The starting design is an antibody Fv modelled against argininosuccinate lyase from Erythrobacteraceae, possibly just one domain of it. Its loops sit across several target strands and their connecting turns. All structures and binding effects described here are computed, not measured.

Target: MSNRTWLGLCAGAALAFTGATGALAQMYEKIMLVNSTGYTIAQIYISPATSDSWEEDVLDWDVLDDGQQFEVDFRRAENTCDWDLKVVYSDGSDAIWHGLDLCEDWHFELFYNARTGDTHLTASS

Starting design: VH: QVQLQQSGPRLVRPSQTLSLTCAISGDSISSSLVAWSWIRQSPSRGLEWLGRTYLGGSWSNDYAVSVKSRITVNPDTSRNQFTLQLNSVTPEDTALYYCARSGYDGVRFYGSAFAYWGQGTLVTVSS VL: QSALTQPASVSGSPGQSITISCTGTSSDVNVSYSVNWYQQHPDKAPKVLLYEDSKRPSGVSSRFSGSKSGNTASLTISGLQAEDQADYHCSSAPKIGIYVFGGGTKLTVL

Predicted starting complex, target first:
């Protein structure tokens, strides 16, 4: 399994916690993005939900092929739970998820439903 | 600098096949992370994407549902061009036809945006 | 019928700011798609103004800016000028192999 890591600049330090319910949560320091779509992902953007703009493509000049995964490491994380994710396929189509909870989930797997044409995402911890 | 130059007949009779050509200069049709599309424009439907061709592992096509049964988009790598064939045309196919390029231009990845367009060909379908 | 909805027309006076909306639909309220914007003068091909919601190609004036909230993208033209009178289109690619355009907006500069 091919792993590639992007070093993100985020405000604050985040401590990773497993699945606590009802407790004060902190953002995970690292998350994993898994491409299970059957297609190549050309760009990935991840930004706090409060941000008015996307930052840099975390893949930089590389792509994330089907079956590969990519780790995002937050060193100066803004300690906030809600983040947005954008993936752009090699043909330029995209999907954006709003309000991903990085305090609860750290593993995100992308699937593509060829029957409906939808990208869907599963979140877990 | 990438340029797209269109050619083809401007009058087509109903039930015939509309055929247009888009010649590419300044880049190769076989460029990676690039798609080559046909788009038409009419007063009643505005801009309408029809289909594309692109080179992944092999040449692939995608077509709009509205024309999928009648359309073919073919690359011609030896001439660095791509064509549109639209079968069984009716007066509703009268439109201004454009070829266009999306994706990476060697410097910038435009995603799904069409950053390069041909000059347009007004095709009339009538008796 | 277009899957992206734009107003049919907008107008403004020189020096003002105007905003053109482009609204899509999504089956998941937490999912949206990037929007591209084009300017089209009479008898000309469309020209890309913005891509991926707000990115500006080189050579496009900073008077053109983009934003998005939910499923509604907005193109804002500040310091309106006579040459901004044109049609404006939005597009998106919500599924692999599918591109959609809005119905277009005619901008009149008064």
């Amino acid at each position: 399994m091919s792993n590639r890591t992007w070093l993100g600049l985020c405000a604050g330090a985040a401590l990773a916690f497993t699945g606590a319910t009802g407790a004060l949560a902190q953002m995970y320091e690292k998350i994993m993005l898994v491409n299970s779509t059957g297609y190549t992902i050309a760009q990935i953007y991840i930004s706090p939900a409060t941000s008015d703009s996307w930052e840099e493509d975390v893949l930089d000049w590389d792509v994330l092929d089907d079956g590969q995964q990519f780790e995002v490491d937050f060193r100066r994380a803004e300690n906030t739970c809600d983040w947005d994710l954008k993936v752009v396929y090699s043909d330029g189509s995209d999907a954006i998820w709003h309000g991903l909870d990085l305090c609860e989930d750290w593993h995100f797997e992308l699937f593509y439903n060829a029957r409906t044409g939808d990208t869907h995402l599963t979140a877990s911890s | 600098q990438v340029q797209l130059q269109q050619s083809g007949p401007r009058l087509v009779r109903p039930s015939q096949t509309l055929s247009l050509t888009c010649a590419i200069s300044g880049d190769s049709i076989s460029s990676s992370l690039v798609a080559w599309s046909w788009i038409r424009q009419s007063p009643s439907r505005g801009l309408e994407w029809l289909g594309r061709t692109y080179l992944g592992g092999s040449w692939s096509n995608d077509y709009a549902v509205s024309v999928k049964s009648r359309i073919t988009v073919n690359p011609d790598t030896s001439r660095n061009q791509f064509t549109l064939q639209l079968n069984s045309v009716t007066p509703e196919d009268t439109a201004l036809y454009y070829c266009a390029r999306s994706g990476y231009d060697g410097v910038r990845f435009y995603g799904s945006a069409f950053a390069y367009w041909g000059q347009g060909t007004l095709v009339t379908v009538s008796s | 019928q277009s899957a992206l909805t734009q107003p049919a027309s907008v107008s403004g006076s020189p020096g003002q700011s105007i905003t053109i909306s482009c609204t899509g639909t999504s089956s998941d309220v937490n999912v949206s798609y990037s929007v591209n914007w084009y300017q089209q003068h009479p008898d000309k091909a469309p020209k890309v103004l913005l891509y991926e919601d707000s990115k500006r190609p080189s050579g496009v004036s900073s008077r053109f800016s983009g934003s998005k909230s939910g499923n509604t993208a907005s193109l804002t033209i500040s310091g309106l000028q006579a040459e901004d009178q044109a049609d404006y289109h939005c597009s998106s690619a919500p599924k692999i192999g599918i591109y959609v355009f809005g119905g277009g907006t005619k901008l009149t500069v008064l």

HC and LC mark the antibody's heavy and light chains, each numbered sequentially, and residues without a chain label belong to the target. HC Arg52 forms a salt bridge with Asp91, HC Phe109 rests on Gln43 and Val88, and LC Ile96 nestles against Tyr39, Tyr89 and Tyr112. CDR-L1 runs along the target from Asp94 to His98. Each round modifies the current lead, initially this design, and only a superior variant replaces it.

Round 1. What do LC V31Y and LC S32G do in CDR-L1?

Prediction: Together they are expected to hurt. LC Val31 lies against Trp97, while LC Ser32 hydrogen-bonds to His98 and the Ile96 backbone. Glycine has no hydroxyl and may loosen the loop, but the variant cannot be placed reliably.

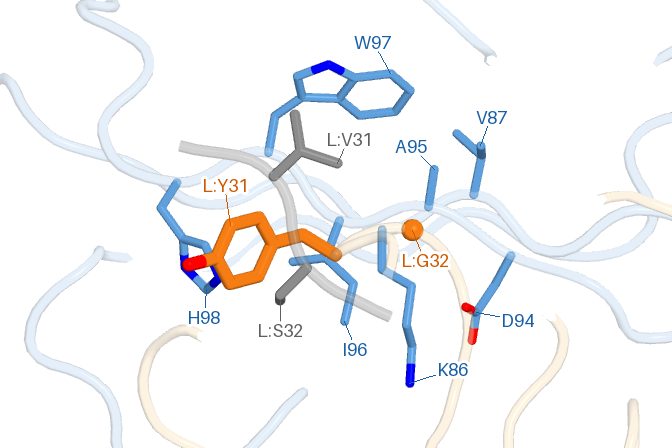
LC V31Y and LC S32G near Ile96, Trp97 and His98, with old side chains gray, new ones orange and target residues blue. Here and below, any dashes link polar atoms that lie close in one sampled model; the text goes by what most predictions agree on, which may be fewer bonds.

Round 2. How do LC N30H and LC S34N fare in the same loop?

Prediction: The modelled interaction gets weaker. LC Asn30 pairs with the His98 backbone, and LC Ser34 hydrogen-bonds to Asp94. Larger side chains might disturb that alignment, although their positions are uncertain.

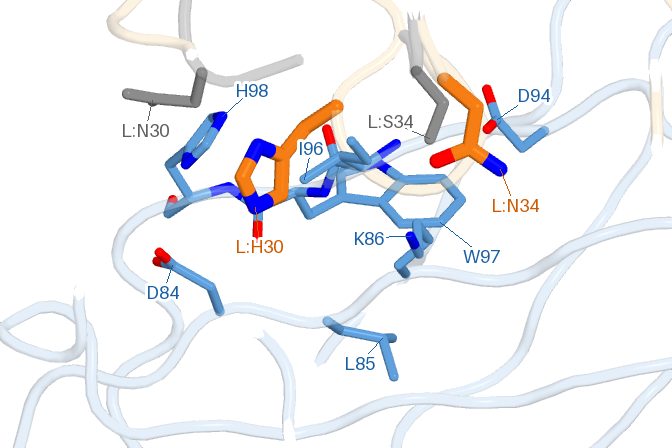
LC N30H and LC S34N beside Asp94 and His98.

Round 3. What follows from HC F109Y with LC A93H?

Prediction: This variant is inferior by the score, with no dependable pose. A hydroxyl joins the CDR-H3 ring facing Val88, and histidine replaces a small CDR-L3 residue lying against Ser93. Either could crowd a close fit.

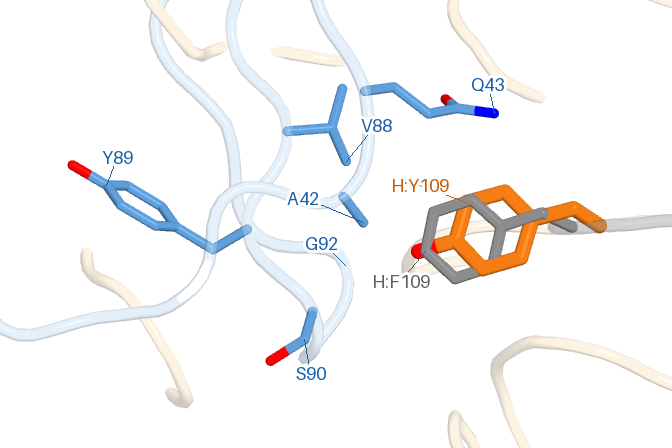
HC F109Y near Gln43 and Val88.

Round 4. What if HC A35Y accompanies LC V31Y and LC S32G?

Prediction: The modelled interaction gets much stronger, and this becomes the current lead. In CDR-H1, HC Ala35 makes no lasting contact, whereas tyrosine hydrogen-bonds to Ser90 and presses against Ser90 and Asp91. LC Tyr31 only grazes His98, and LC Gly32 skims Asp94 and Ile96. Since the LC pair alone is inferior in round 1, the gain points to HC A35Y, probably because its ring spans a gap that alanine cannot.

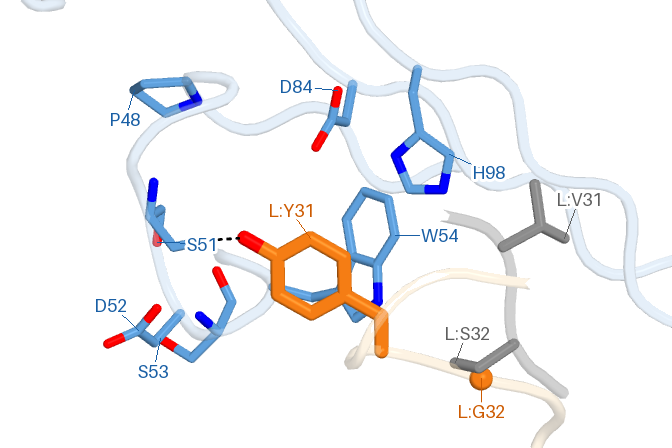
LC V31Y and LC S32G with Trp54, Asp84 and His98.

Round 5. How does the current lead respond to HC Y35F, HC Y54R and HC G111Q?

Prediction: Predicted affinity decreases sharply, and the binding geometry is unresolved. Phenylalanine lacks the hydroxyl that HC Tyr35 offers Ser90, while glutamine adds bulk where HC Gly111 brushes Asp91 and Gly92. HC Tyr54 has no steady contact to lose. No single mutation can be blamed.

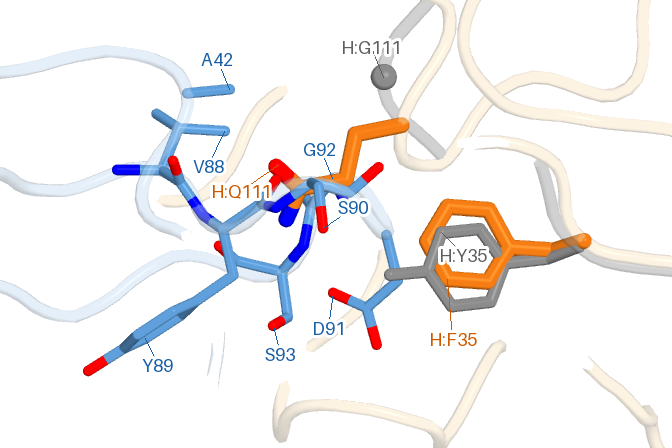
HC Y35F and HC G111Q around Ser90, Asp91 and Gly92.

Round 6. What comes of LC Y31L plus LC Y33P?

Prediction: They are expected to reduce affinity greatly. LC Tyr31 and LC Tyr33 only brush His98 and Asp94, respectively, so lost contacts explain little. Proline may distort the CDR-L1 backbone, though no reliable structure confirms this.

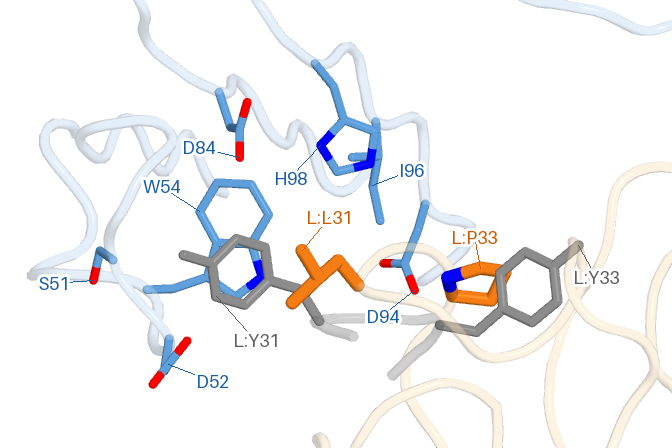
LC Y31L and LC Y33P near Asp94, Ile96 and His98.

Round 7. Where does pairing HC L33Y with LC G97K leave the design?

Prediction: It is far inferior by the score and cannot be positioned with confidence. HC Leu33 has just a glancing contact with Ser90, but the LC Gly97 backbone hydrogen-bonds to Asp91. Lysine could strain that part of CDR-L3, or tyrosine could crowd Ser90.

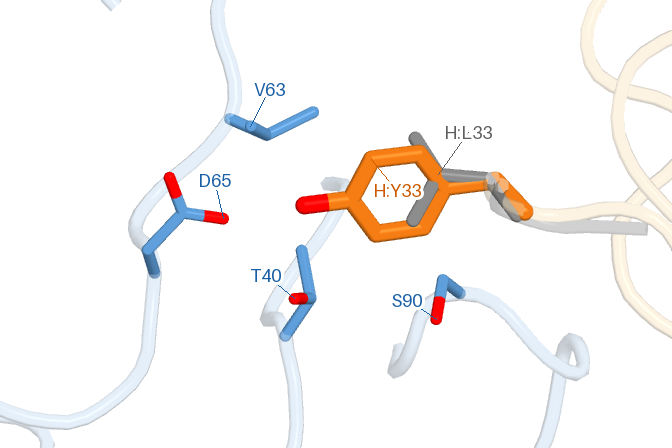
HC L33Y alongside Thr40 and Ser90.

Round 8. What about HC L33K and LC I96V?

Prediction: The modelled interaction becomes much weaker. Lysine brings a charge near Ser90, and valine shortens the side chain meeting Tyr39, Tyr89 and Tyr112. Poorer filling of that aromatic patch is plausible, but the new arrangement is uncertain.

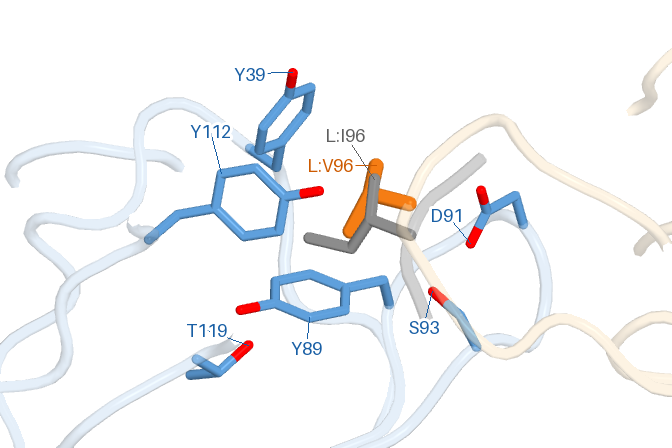
LC I96V among Tyr39, Tyr89 and Tyr112.

Round 9. What is the effect of HC F109S with LC Y31L?

Prediction: The pair is expected to hurt badly, and no trustworthy pose emerges. In the current lead, HC Phe109 covers Ala42, Gln43, Val88 and Ser90, a surface that small, polar serine could hardly span. LC Tyr31 has only its faint touch on His98 to lose.

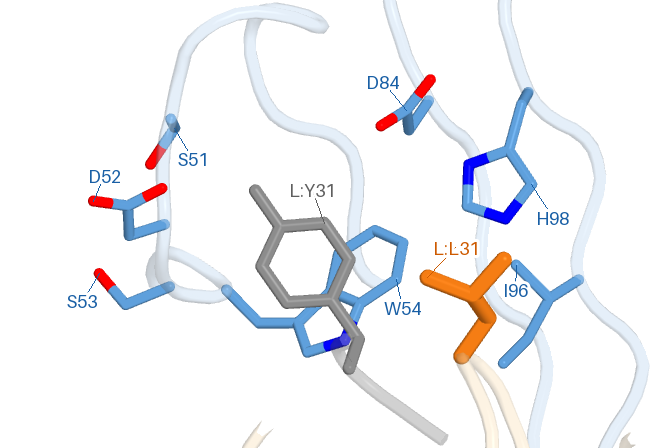
LC Y31L near Trp54, Ile96 and His98.

Round 10. How does LC I96V behave alongside HC S112N?

Prediction: Predicted affinity decreases steeply. HC Ser112 sits against Gly92, where asparagine may be too large, and valine again offers less surface to Tyr39, Tyr89 and Tyr112. Without a settled pose, both explanations remain tentative.

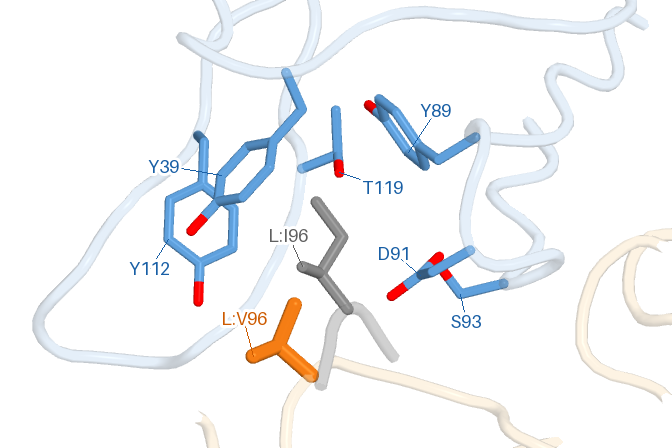
LC I96V facing Tyr39, Tyr89 and Tyr112.

Round 11. What happens when CDR-H3 takes HC D105G, HC S112N and HC A115D?

Prediction: By the score, the result is far inferior. Of the original residues, only HC Ser112 steadily touches the target, at Gly92. The other mutations relocate a negative charge and might reshape the loop, whose placement is now unclear.

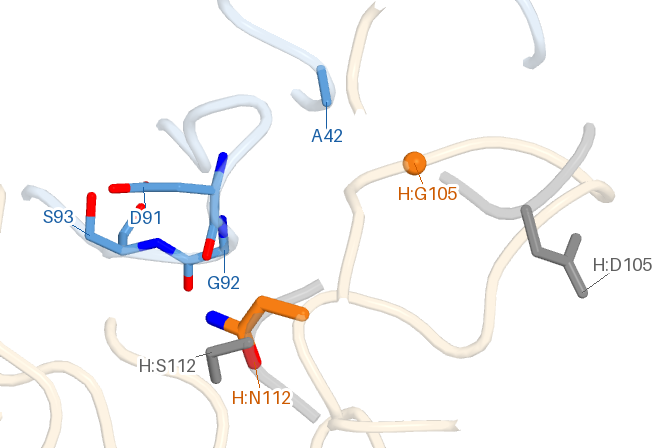
HC D105G and HC S112N with Asp91, Gly92 and Ser93.

Round 12. How do HC Y35D and HC F109L compare with the current lead?

Prediction: They are expected to reduce affinity substantially, and yield no reliable complex. Aspartate replaces the ring lying on Ser90 and Asp91 and may repel the latter. Leucine stays hydrophobic but lacks phenylalanine's flat face for Gln43 and Val88.

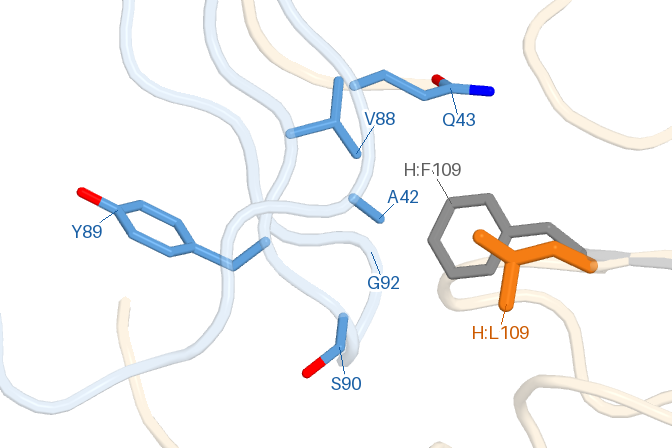
HC F109L beside Ala42, Gln43 and Val88.

Round 13. What do two asparagines, HC L33N and LC Y31N, bring?

Prediction: Predicted affinity increases, and both are carried forward. Where HC Leu33 merely grazes Ser90, asparagine fits against Thr40 and Ser90 and hydrogen-bonds to Thr40. A compact amide seems suited to these hydroxyl-bearing neighbours. LC Asn31 trades a light touch on His98 for one on Ile96, and the two mutations' shares cannot be separated.

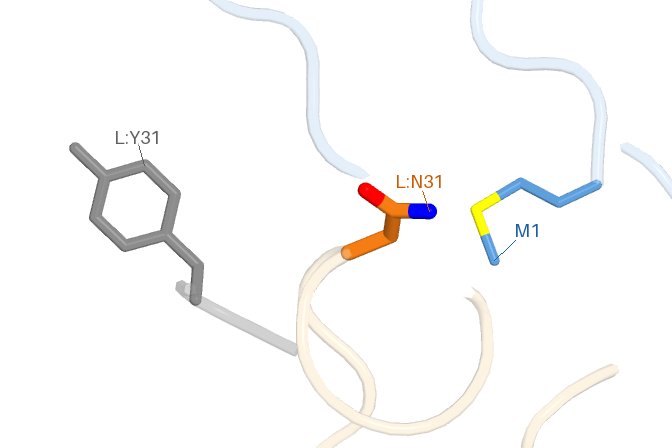
LC Y31N shown with Met1.

Round 14. What results from HC V107G and LC K55S?

Prediction: They are expected to enhance affinity, and the variant becomes the current lead. HC Gly107 skims Trp61 just as valine does, while LC Ser55 gives up lysine's marginal contact with Tyr45. These contacts do not explain the gain.

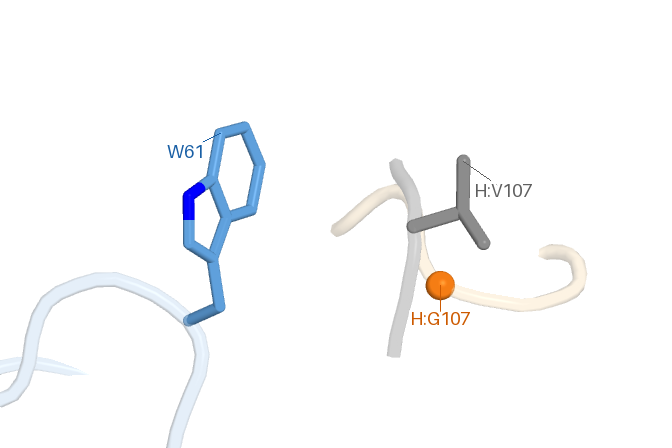
HC V107G next to Trp61.

Round 15. What changes with HC R52K and LC N30Y?

Prediction: The modelled interaction gets weaker. In CDR-H2, lysine keeps the salt bridge to Asp91 but loses arginine's packing against it, suggesting that shape matters as well as charge. LC Asn30 lightly touches Ile96, and tyrosine adds only a faint contact with His98.

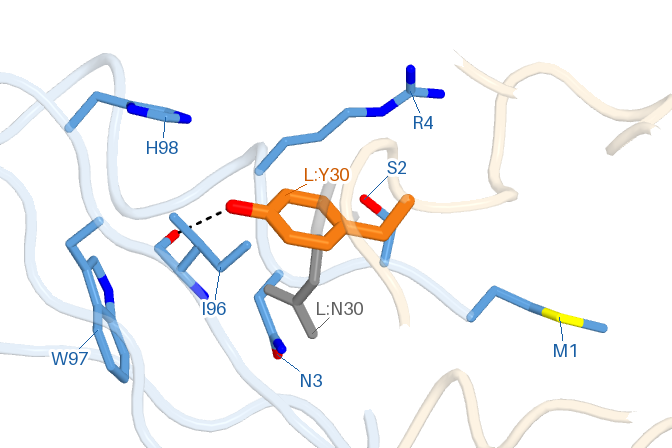
LC N30Y near Ile96, Trp97 and His98.

Round 16. How do HC Y104V and LC K95H affect the interface?

Prediction: The combination is expected to hurt considerably, leaving the pose in doubt. HC Tyr104 rests on Ala42 and Val63, while LC Lys95 hydrogen-bonds to the Thr116 backbone and forms a salt bridge with Asp118. Valine and the mostly neutral histidine are shorter and probably cannot maintain these contacts.

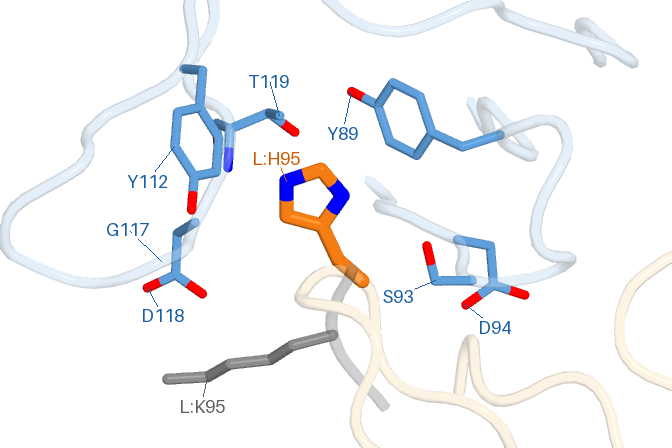
LC K95H near Gly117, Asp118 and Thr119.

The best design overall comes from round 14. It is far superior to the start by the score and has a confidently modelled interface. It carries HC L33N, HC A35Y, HC V107G, LC V31N, LC S32G and LC K55S.

Final design: VH: QVQLQQSGPRLVRPSQTLSLTCAISGDSISSSNVYWSWIRQSPSRGLEWLGRTYLGGSWSNDYAVSVKSRITVNPDTSRNQFTLQLNSVTPEDTALYYCARSGYDGGRFYGSAFAYWGQGTLVTVSS VL: QSALTQPASVSGSPGQSITISCTGTSSDVNNGYSVNWYQQHPDKAPKVLLYEDSSRPSGVSSRFSGSKSGNTASLTISGLQAEDQADYHCSSAPKIGIYVFGGGTKLTVL

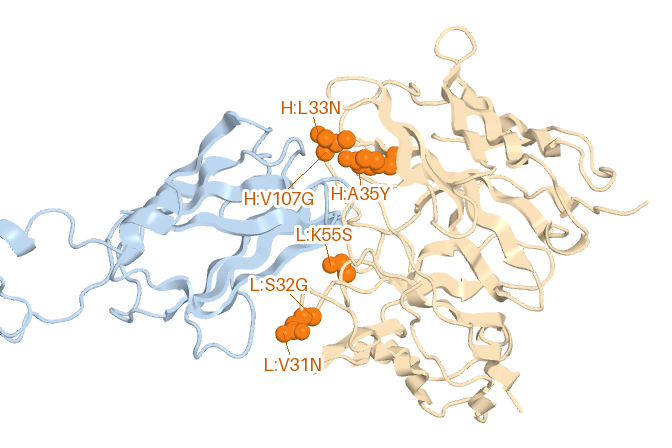
The whole final complex, with the target pale blue, the binder pale orange and side chains that differ from the start as orange spheres.

The predictions favor a binder that closely surrounds the target's Ser90 and Asp91 turn. Tyrosine at HC 35 has the clearest support, supplying both reach and a hydrogen bond. Beside it, they favor a compact polar residue such as HC Asn33, which bonds to Ser90 in the final model, and HC Arg52 against Asp91. Around this centre, aromatic HC Tyr104 and HC Phe109 cover the surface near Ala42, LC Ile96 fills the tyrosine patch, and positively charged LC Lys95 reaches Asp118.

The computed results argue against trimming those side chains, placing an acid near Asp91, putting proline at LC 33, or enlarging the close-fitting HC Ser112, LC Ser34, LC Ala93 and LC Gly97. Because the mutations come in combinations, each of these cautions is an inference.